# Substitutions in a minibinder against 4a-hydroxytetrahydrobiopterin dehydratase

The target was 4a-hydroxytetrahydrobiopterin dehydratase from Ogataea.

Target sequence: MLKSKMTRLSFEEALQIKDQLRLHRWTLDPRNFLERKYTFQNFEDTWAFLTKVALRSHLGGHHPKITTLYNKVTIHLTTHDVQGLTQLDFKFAERFESYANRIGLKDFN

Starting binder sequence: GEIITREEWEDAIMEAAREISRSLGGKVSPYKIAYALFENYDEFVSNESEDGTAVFDRAKFERAMRKVARAQ

This is the structural model for those sequences.
């Protein structure tokens, strides 16, 4: 069985990868998408984060579902071509987490 | 039941899965056990809301854990 960035992961594989990458703030939905809810200190930090997300998504050709209200952002990642999760979704999740960490999240998010 | 987030009850599943795997001598992957608990989550998680919270019933969760452990 061939494993590549675009190979659909089983639910077990996705859980294992999430655990190994220590993406504990991301949740795995049984319908095969990754979800992360961020709360930033203010509107300015929120849109700094969203700008980084937008630019990375454009460069990578891989677009999350983004929902935002004031200082809150919900990100869903999935690979539509395979109707599930791929390694690419996890690479994007790691990058987004890095952006959020550098900007700074509200303490009890 | 207590009101908790999706992240919190997912963590509870993973902790339980690791414990069950250990109690079975490591013969069954914790990720296989976690998947079984996820398949049964509506037995112990209810009233999921758009703000990311749900009602979590610990007694029903412990019953689900025993059911999944026996099925291995």

All structures and outcomes here were computed, and none was confirmed by experiment.

1. The first mutant carried Tyr31→Arg in the binder's second helix. The starting design, the initial incumbent, could not be placed reliably on the target, so its contacts were unknown. With the arginine introduced, predicted affinity fell. The mutant's placement was also uncertain, leaving the cost of trading an aromatic ring for a positive charge unexplained.

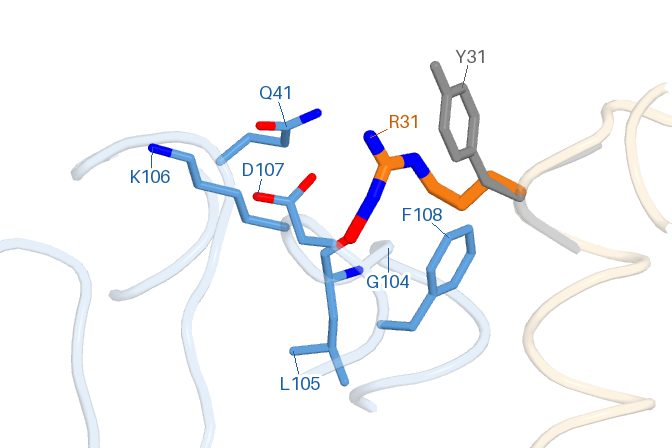
Tyr31→Arg, with the old binder laid onto the new pose, showing the old side chain in gray, the new one in orange and target residues including Lys106, Asp107 and Phe108 in blue. Throughout, dashed lines are the polar contacts of just the one model drawn; only those that persist from model to model count as bonds in the text.

2. Arg18→Leu replaced a charged residue in the binder's first helix, its partners unknown, with a hydrophobic one. The predicted binding outlook was negative relative to the incumbent. No dependable complex emerged to show why.

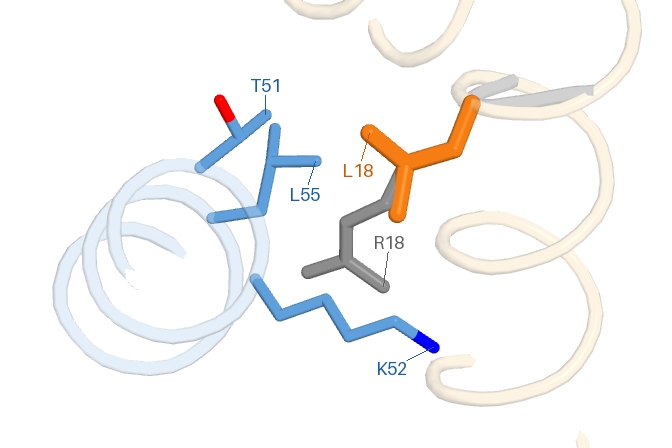
Arg18→Leu near target Thr51, Lys52 and Leu55, with the old binder overlaid on the new pose.

3. Glu7→Asn/Ala34→Ser removed a charge from the binder's first helix and added a hydroxyl to its second, at positions with no established contacts. Following these substitutions, the modelled complex showed impaired binding. Its geometry was unresolved, and neither change could be blamed alone.

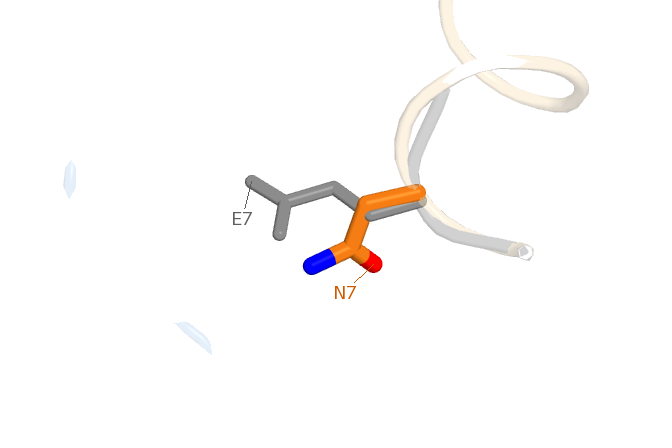
Glu7→Asn, with the old binder overlaid on the new pose and no target residue close enough to draw.

4. Tyr31→Phe/Tyr35→Phe took the hydroxyls off two second-helix rings whose surroundings were uncertain. This mutant was predicted to be a weaker binder than the incumbent. Either hydroxyl might have mattered, but there were no trustworthy contacts to judge by.

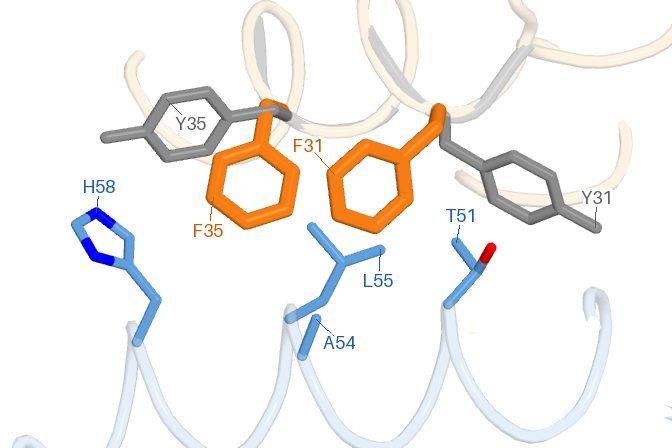
Tyr31→Phe/Tyr35→Phe near target Thr51, Ala54, Leu55 and His58, with the old binder overlaid on the new pose.

5. Glu7→Asp shortened a first-helix side chain with no known partner while preserving its charge. The computed interface was about as good as the incumbent's. The binder still lacked a clear position, and the substitution was not kept.

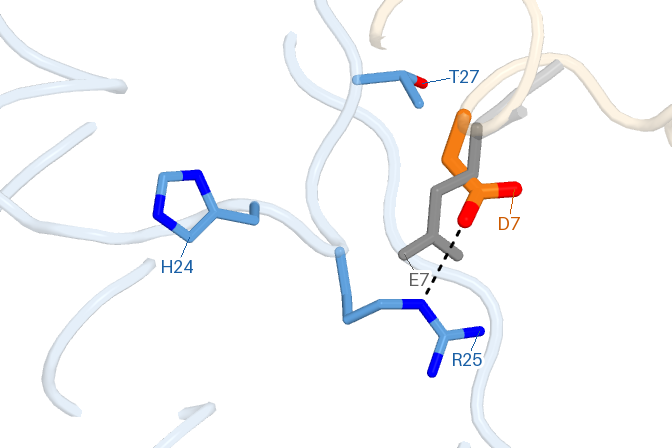
Glu7→Asp with target His24, Arg25 and Thr27.

6. Tyr31→Thr put a small, branched side chain in place of the binder's ring, whose contacts remained undefined. Given this substitution, predicted binding dropped. Threonine tends to suit helices poorly, but without a reliable complex that was only a possible cause.

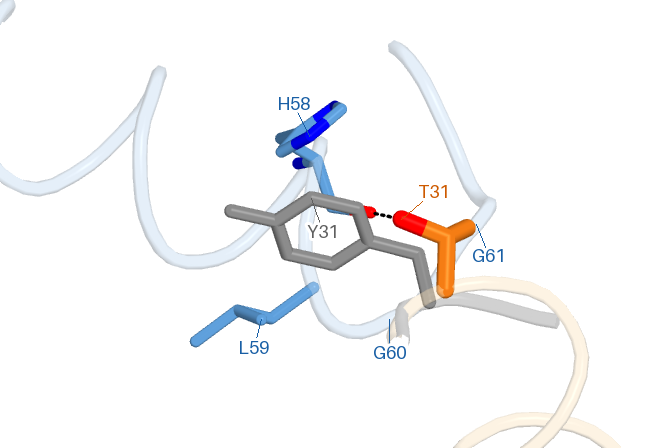
Tyr31→Thr near target His58, Leu59, Gly60 and Gly61, with the old binder overlaid on the new pose.

7. Tyr31→Asn exchanged the same tyrosine for a short, polar amide. With asparagine introduced, the binder's expected affinity fell. Its contacts were uncertain, though the result suggested that polarity alone could not stand in for tyrosine.

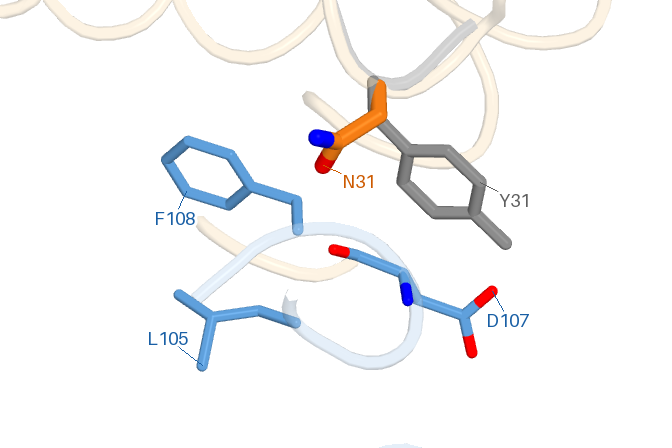
Tyr31→Asn near target Leu105, Asp107 and Phe108, with the old binder overlaid on the new pose.

8. Lys32→Val swapped a flexible, positive residue in the second helix, again without assigned partners, for a compact hydrophobic one. The computed outlook for binding was negative. Lost charge or a less stable helix could have contributed, but the model was too uncertain to say.

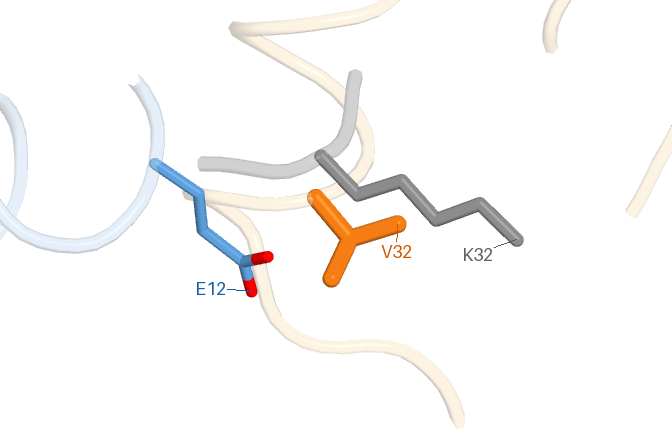
Lys32→Val with target Glu12.

9. Glu10→Met replaced a first-helix carboxylate, its contacts unknown, with a nonpolar chain. Following the substitution, the complex showed poorer predicted binding. No credible pose explained the decline, and the starting design remained the incumbent.

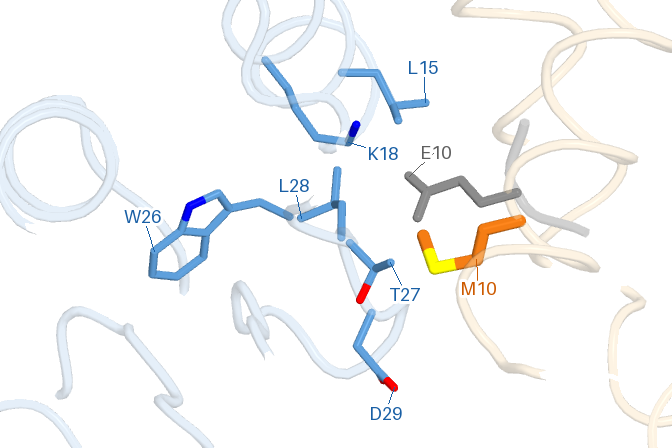
Glu10→Met with target residues including Lys18, Thr27 and Leu28.

10. Tyr31→Trp offered a larger aromatic group in place of the binder's still unplaced tyrosine. The mutant was modelled as a weaker binder than the incumbent. Its docking was doubtful too, but aromatic character alone appeared insufficient here.

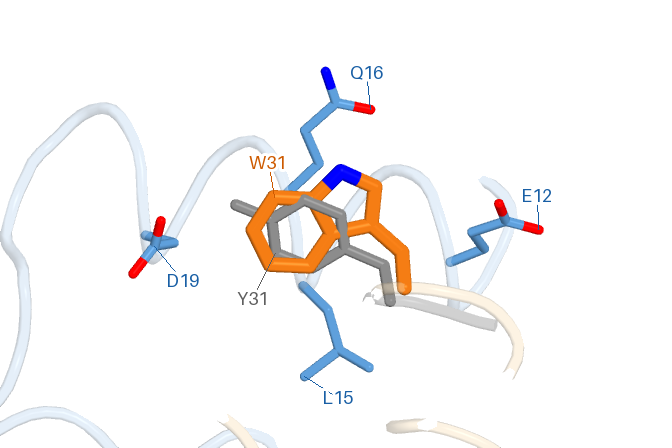
Tyr31→Trp with target Glu12, Leu15, Gln16 and Asp19.

11. Tyr35→Ala/Tyr41→Gln removed two bulky rings from the second helix, neither with established contacts. The predicted interface was far better than the incumbent's, and this mutant took its place. The binder now had a well-defined pose, with its Ala35 against target Glu12 and its Gln41 against target Pro30. Smaller side chains may have let the helix settle onto the surface, although the contribution of each substitution could not be separated.

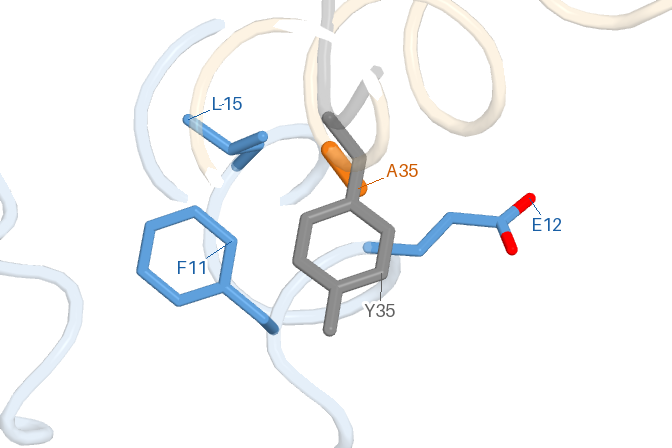
Tyr35→Ala with target Phe11, Glu12 and Leu15.

12. Glu7→Asp/Tyr31→Glu altered two helices of the new incumbent. Binder Glu7 had rested against target Arg25 and Thr27, forming a salt bridge with the arginine. Binder Tyr31 had lain across target Leu15, Gln16 and Asp19, hydrogen bonding to the aspartate. Given both substitutions, predicted binding dropped sharply, and the defined pose was lost. A glutamate facing target Asp19 could have brought repulsion, while the binder's shorter Asp7 might have struggled to reach its partner. The earlier neutral result for Glu7→Asp said little, since it came from a binder with no settled pose.

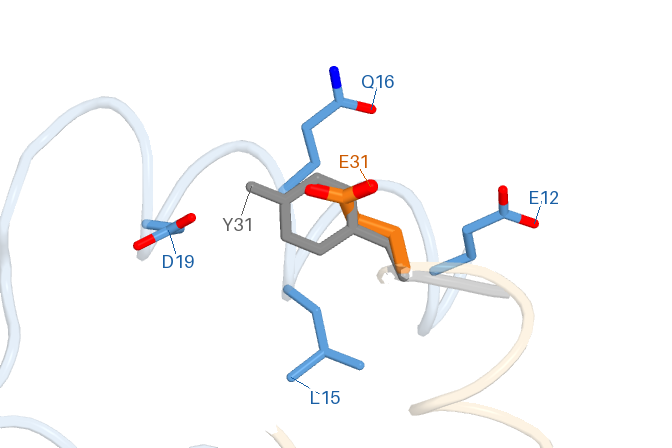
Tyr31→Glu near target Glu12, Leu15, Gln16 and Asp19, with the mutant overlaid on the earlier design's pose.

13. Tyr31→Thr was tried again, now in a binder whose tyrosine touched Leu15, Gln16 and Asp19 on a target helix. With threonine introduced, computed affinity fell steeply. The mutant could no longer be placed with confidence, plausibly because threonine was too short to reproduce either the ring's packing or the reach of its hydroxyl.

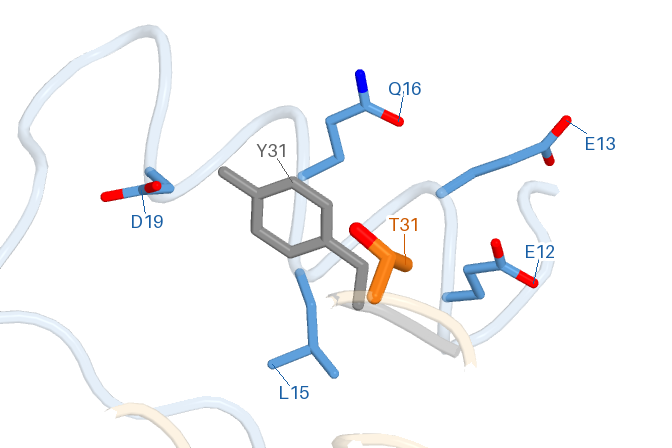
Tyr31→Thr near target residues including Leu15, Gln16 and Asp19, with the mutant overlaid on the earlier design's pose.

14. Tyr31→Phe kept the binder's ring and removed only the hydroxyl, at the residue that had hydrogen bonded to target Asp19. The predicted binding outlook was strongly negative, and the pose again became uncertain. This was the cleanest evidence that the hydrogen bond mattered. Tyrosine seemed to supply both a packing surface and a donor at a suitable distance, a combination that none of its replacements evidently matched.

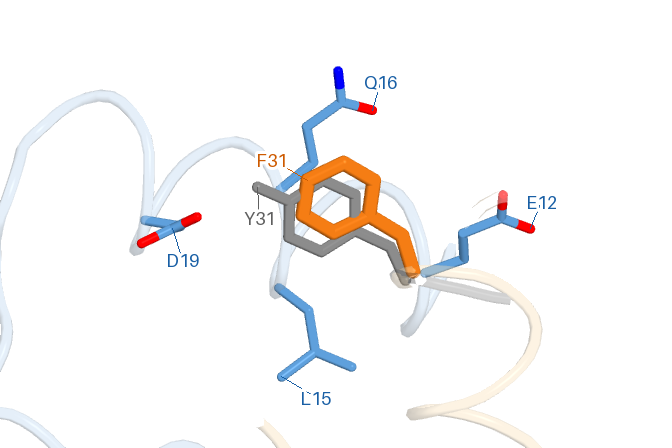
Tyr31→Phe near target Glu12, Leu15, Gln16 and Asp19, with the mutant overlaid on the earlier design's pose.

15. Glu10→Gln neutralized a first-helix residue that had formed a salt bridge with target Lys18, touched target Thr27 and hydrogen bonded to the backbone of target Leu28. Following this substitution, the modelled complex showed improved binding, and the mutant became the incumbent. Binder Gln10 gave up the salt bridge but kept the other contacts. An amide, which can both donate and accept hydrogen bonds, may have suited the target strand better than a carboxylate that is costly to strip of water. Methionine, tried in the starting design, had also removed the charge but offered no comparable polar group.

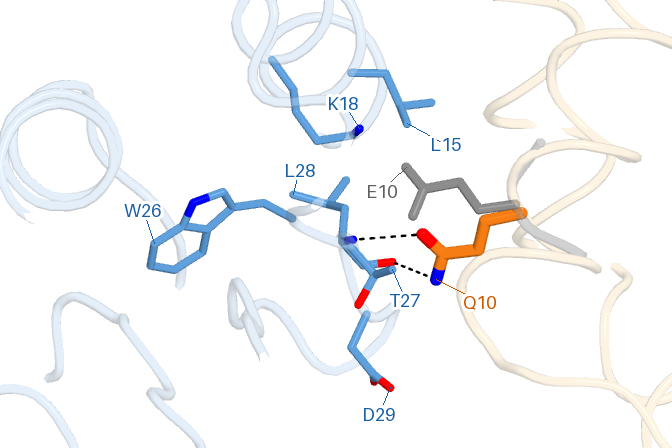
Glu10→Gln with target residues including Lys18, Thr27, Leu28 and Asp29.

16. Gln10→Asn shortened the binder amide that touched target Thr27 and bonded to the Leu28 backbone. This mutant was predicted to be a much stronger binder than the incumbent and was carried forward. Binder Asn10 retained the same partners, while binder Arg6, a helical turn away, gained packing against target Asp29 and Phe33. The shorter side chain may have drawn the first helix closer to the target, improving the fit beyond the substituted position.

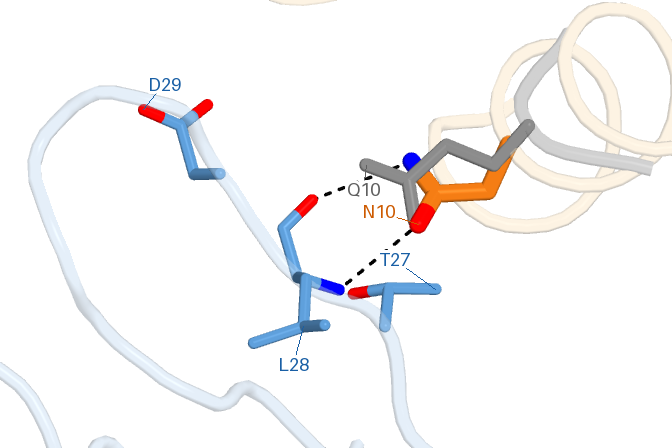
Gln10→Asn with target Thr27, Leu28 and Asp29.

17. Phe38→Thr/Gln41→Tyr removed one ring from the second helix and restored another. Binder Phe38 had nestled against target Phe11, Leu15 and Pro30, and binder Gln41 had touched the same proline. The computed interface was far worse than the incumbent's. Binder Thr38 still met Phe11 and Pro30 but lost Leu15, and binder Tyr41 stayed against Pro30. Elsewhere, binder Arg6 lost contact with target Phe33, and binder Asn10 lost its backbone hydrogen bond. Poorer hydrophobic filling, extra bulk at position 41 or both may have shifted the whole binder.

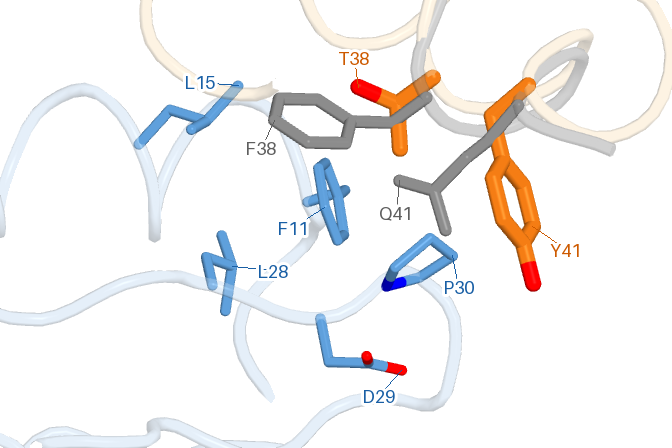
Phe38→Thr/Gln41→Tyr with target residues including Phe11, Leu15 and Pro30.

The best design overall was mutant 16, which carried Glu10→Asn/Tyr35→Ala/Tyr41→Gln relative to the start. It had a confidently modelled interface and far better predicted binding than the starting design.

Final binder sequence: GEIITREEWNDAIMEAAREISRSLGGKVSPYKIAAALFENQDEFVSNESEDGTAVFDRAKFERAMRKVARAQ

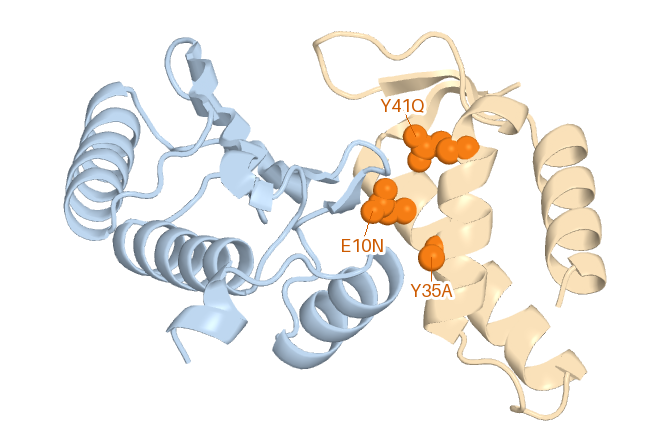
The whole final complex, with the target in pale blue, the binder in pale orange and the side chains that differ from the start as orange spheres.

Taken together, the predictions favored a binder that engaged both a target helix and the neighboring strands. Against the helix, they favored tyrosine at binder position 31, packing on target Leu15 and Gln16 and hydrogen bonding to Asp19. Binder Phe38 supplied a large hydrophobic group for the target's Phe11, Leu15 and Pro30. Around it, a small alanine at 35 and a glutamine at 41 were preferred to two tyrosines, though positions 35, 38 and 41 were only ever changed in double mutants.

Against the strands, the predictions favored a short, neutral amide at binder position 10, bonded to the backbone of target Leu28. Salt bridges completed the modelled interface: binder Arg6 with target Asp29 and Glu35, binder Glu7 with target Arg25, binder Arg18 with target Asp19, and binder Glu48 with target Arg31. Their individual worth in this pose was untested.

The predictions argued against replacing binder Tyr31, even with phenylalanine, against keeping tyrosines at both 35 and 41, and against shrinking Phe38 while enlarging position 41. They also cautioned against preserving a salt bridge for its own sake, since at position 10 a compact, uncharged hydrogen bonding group fared best.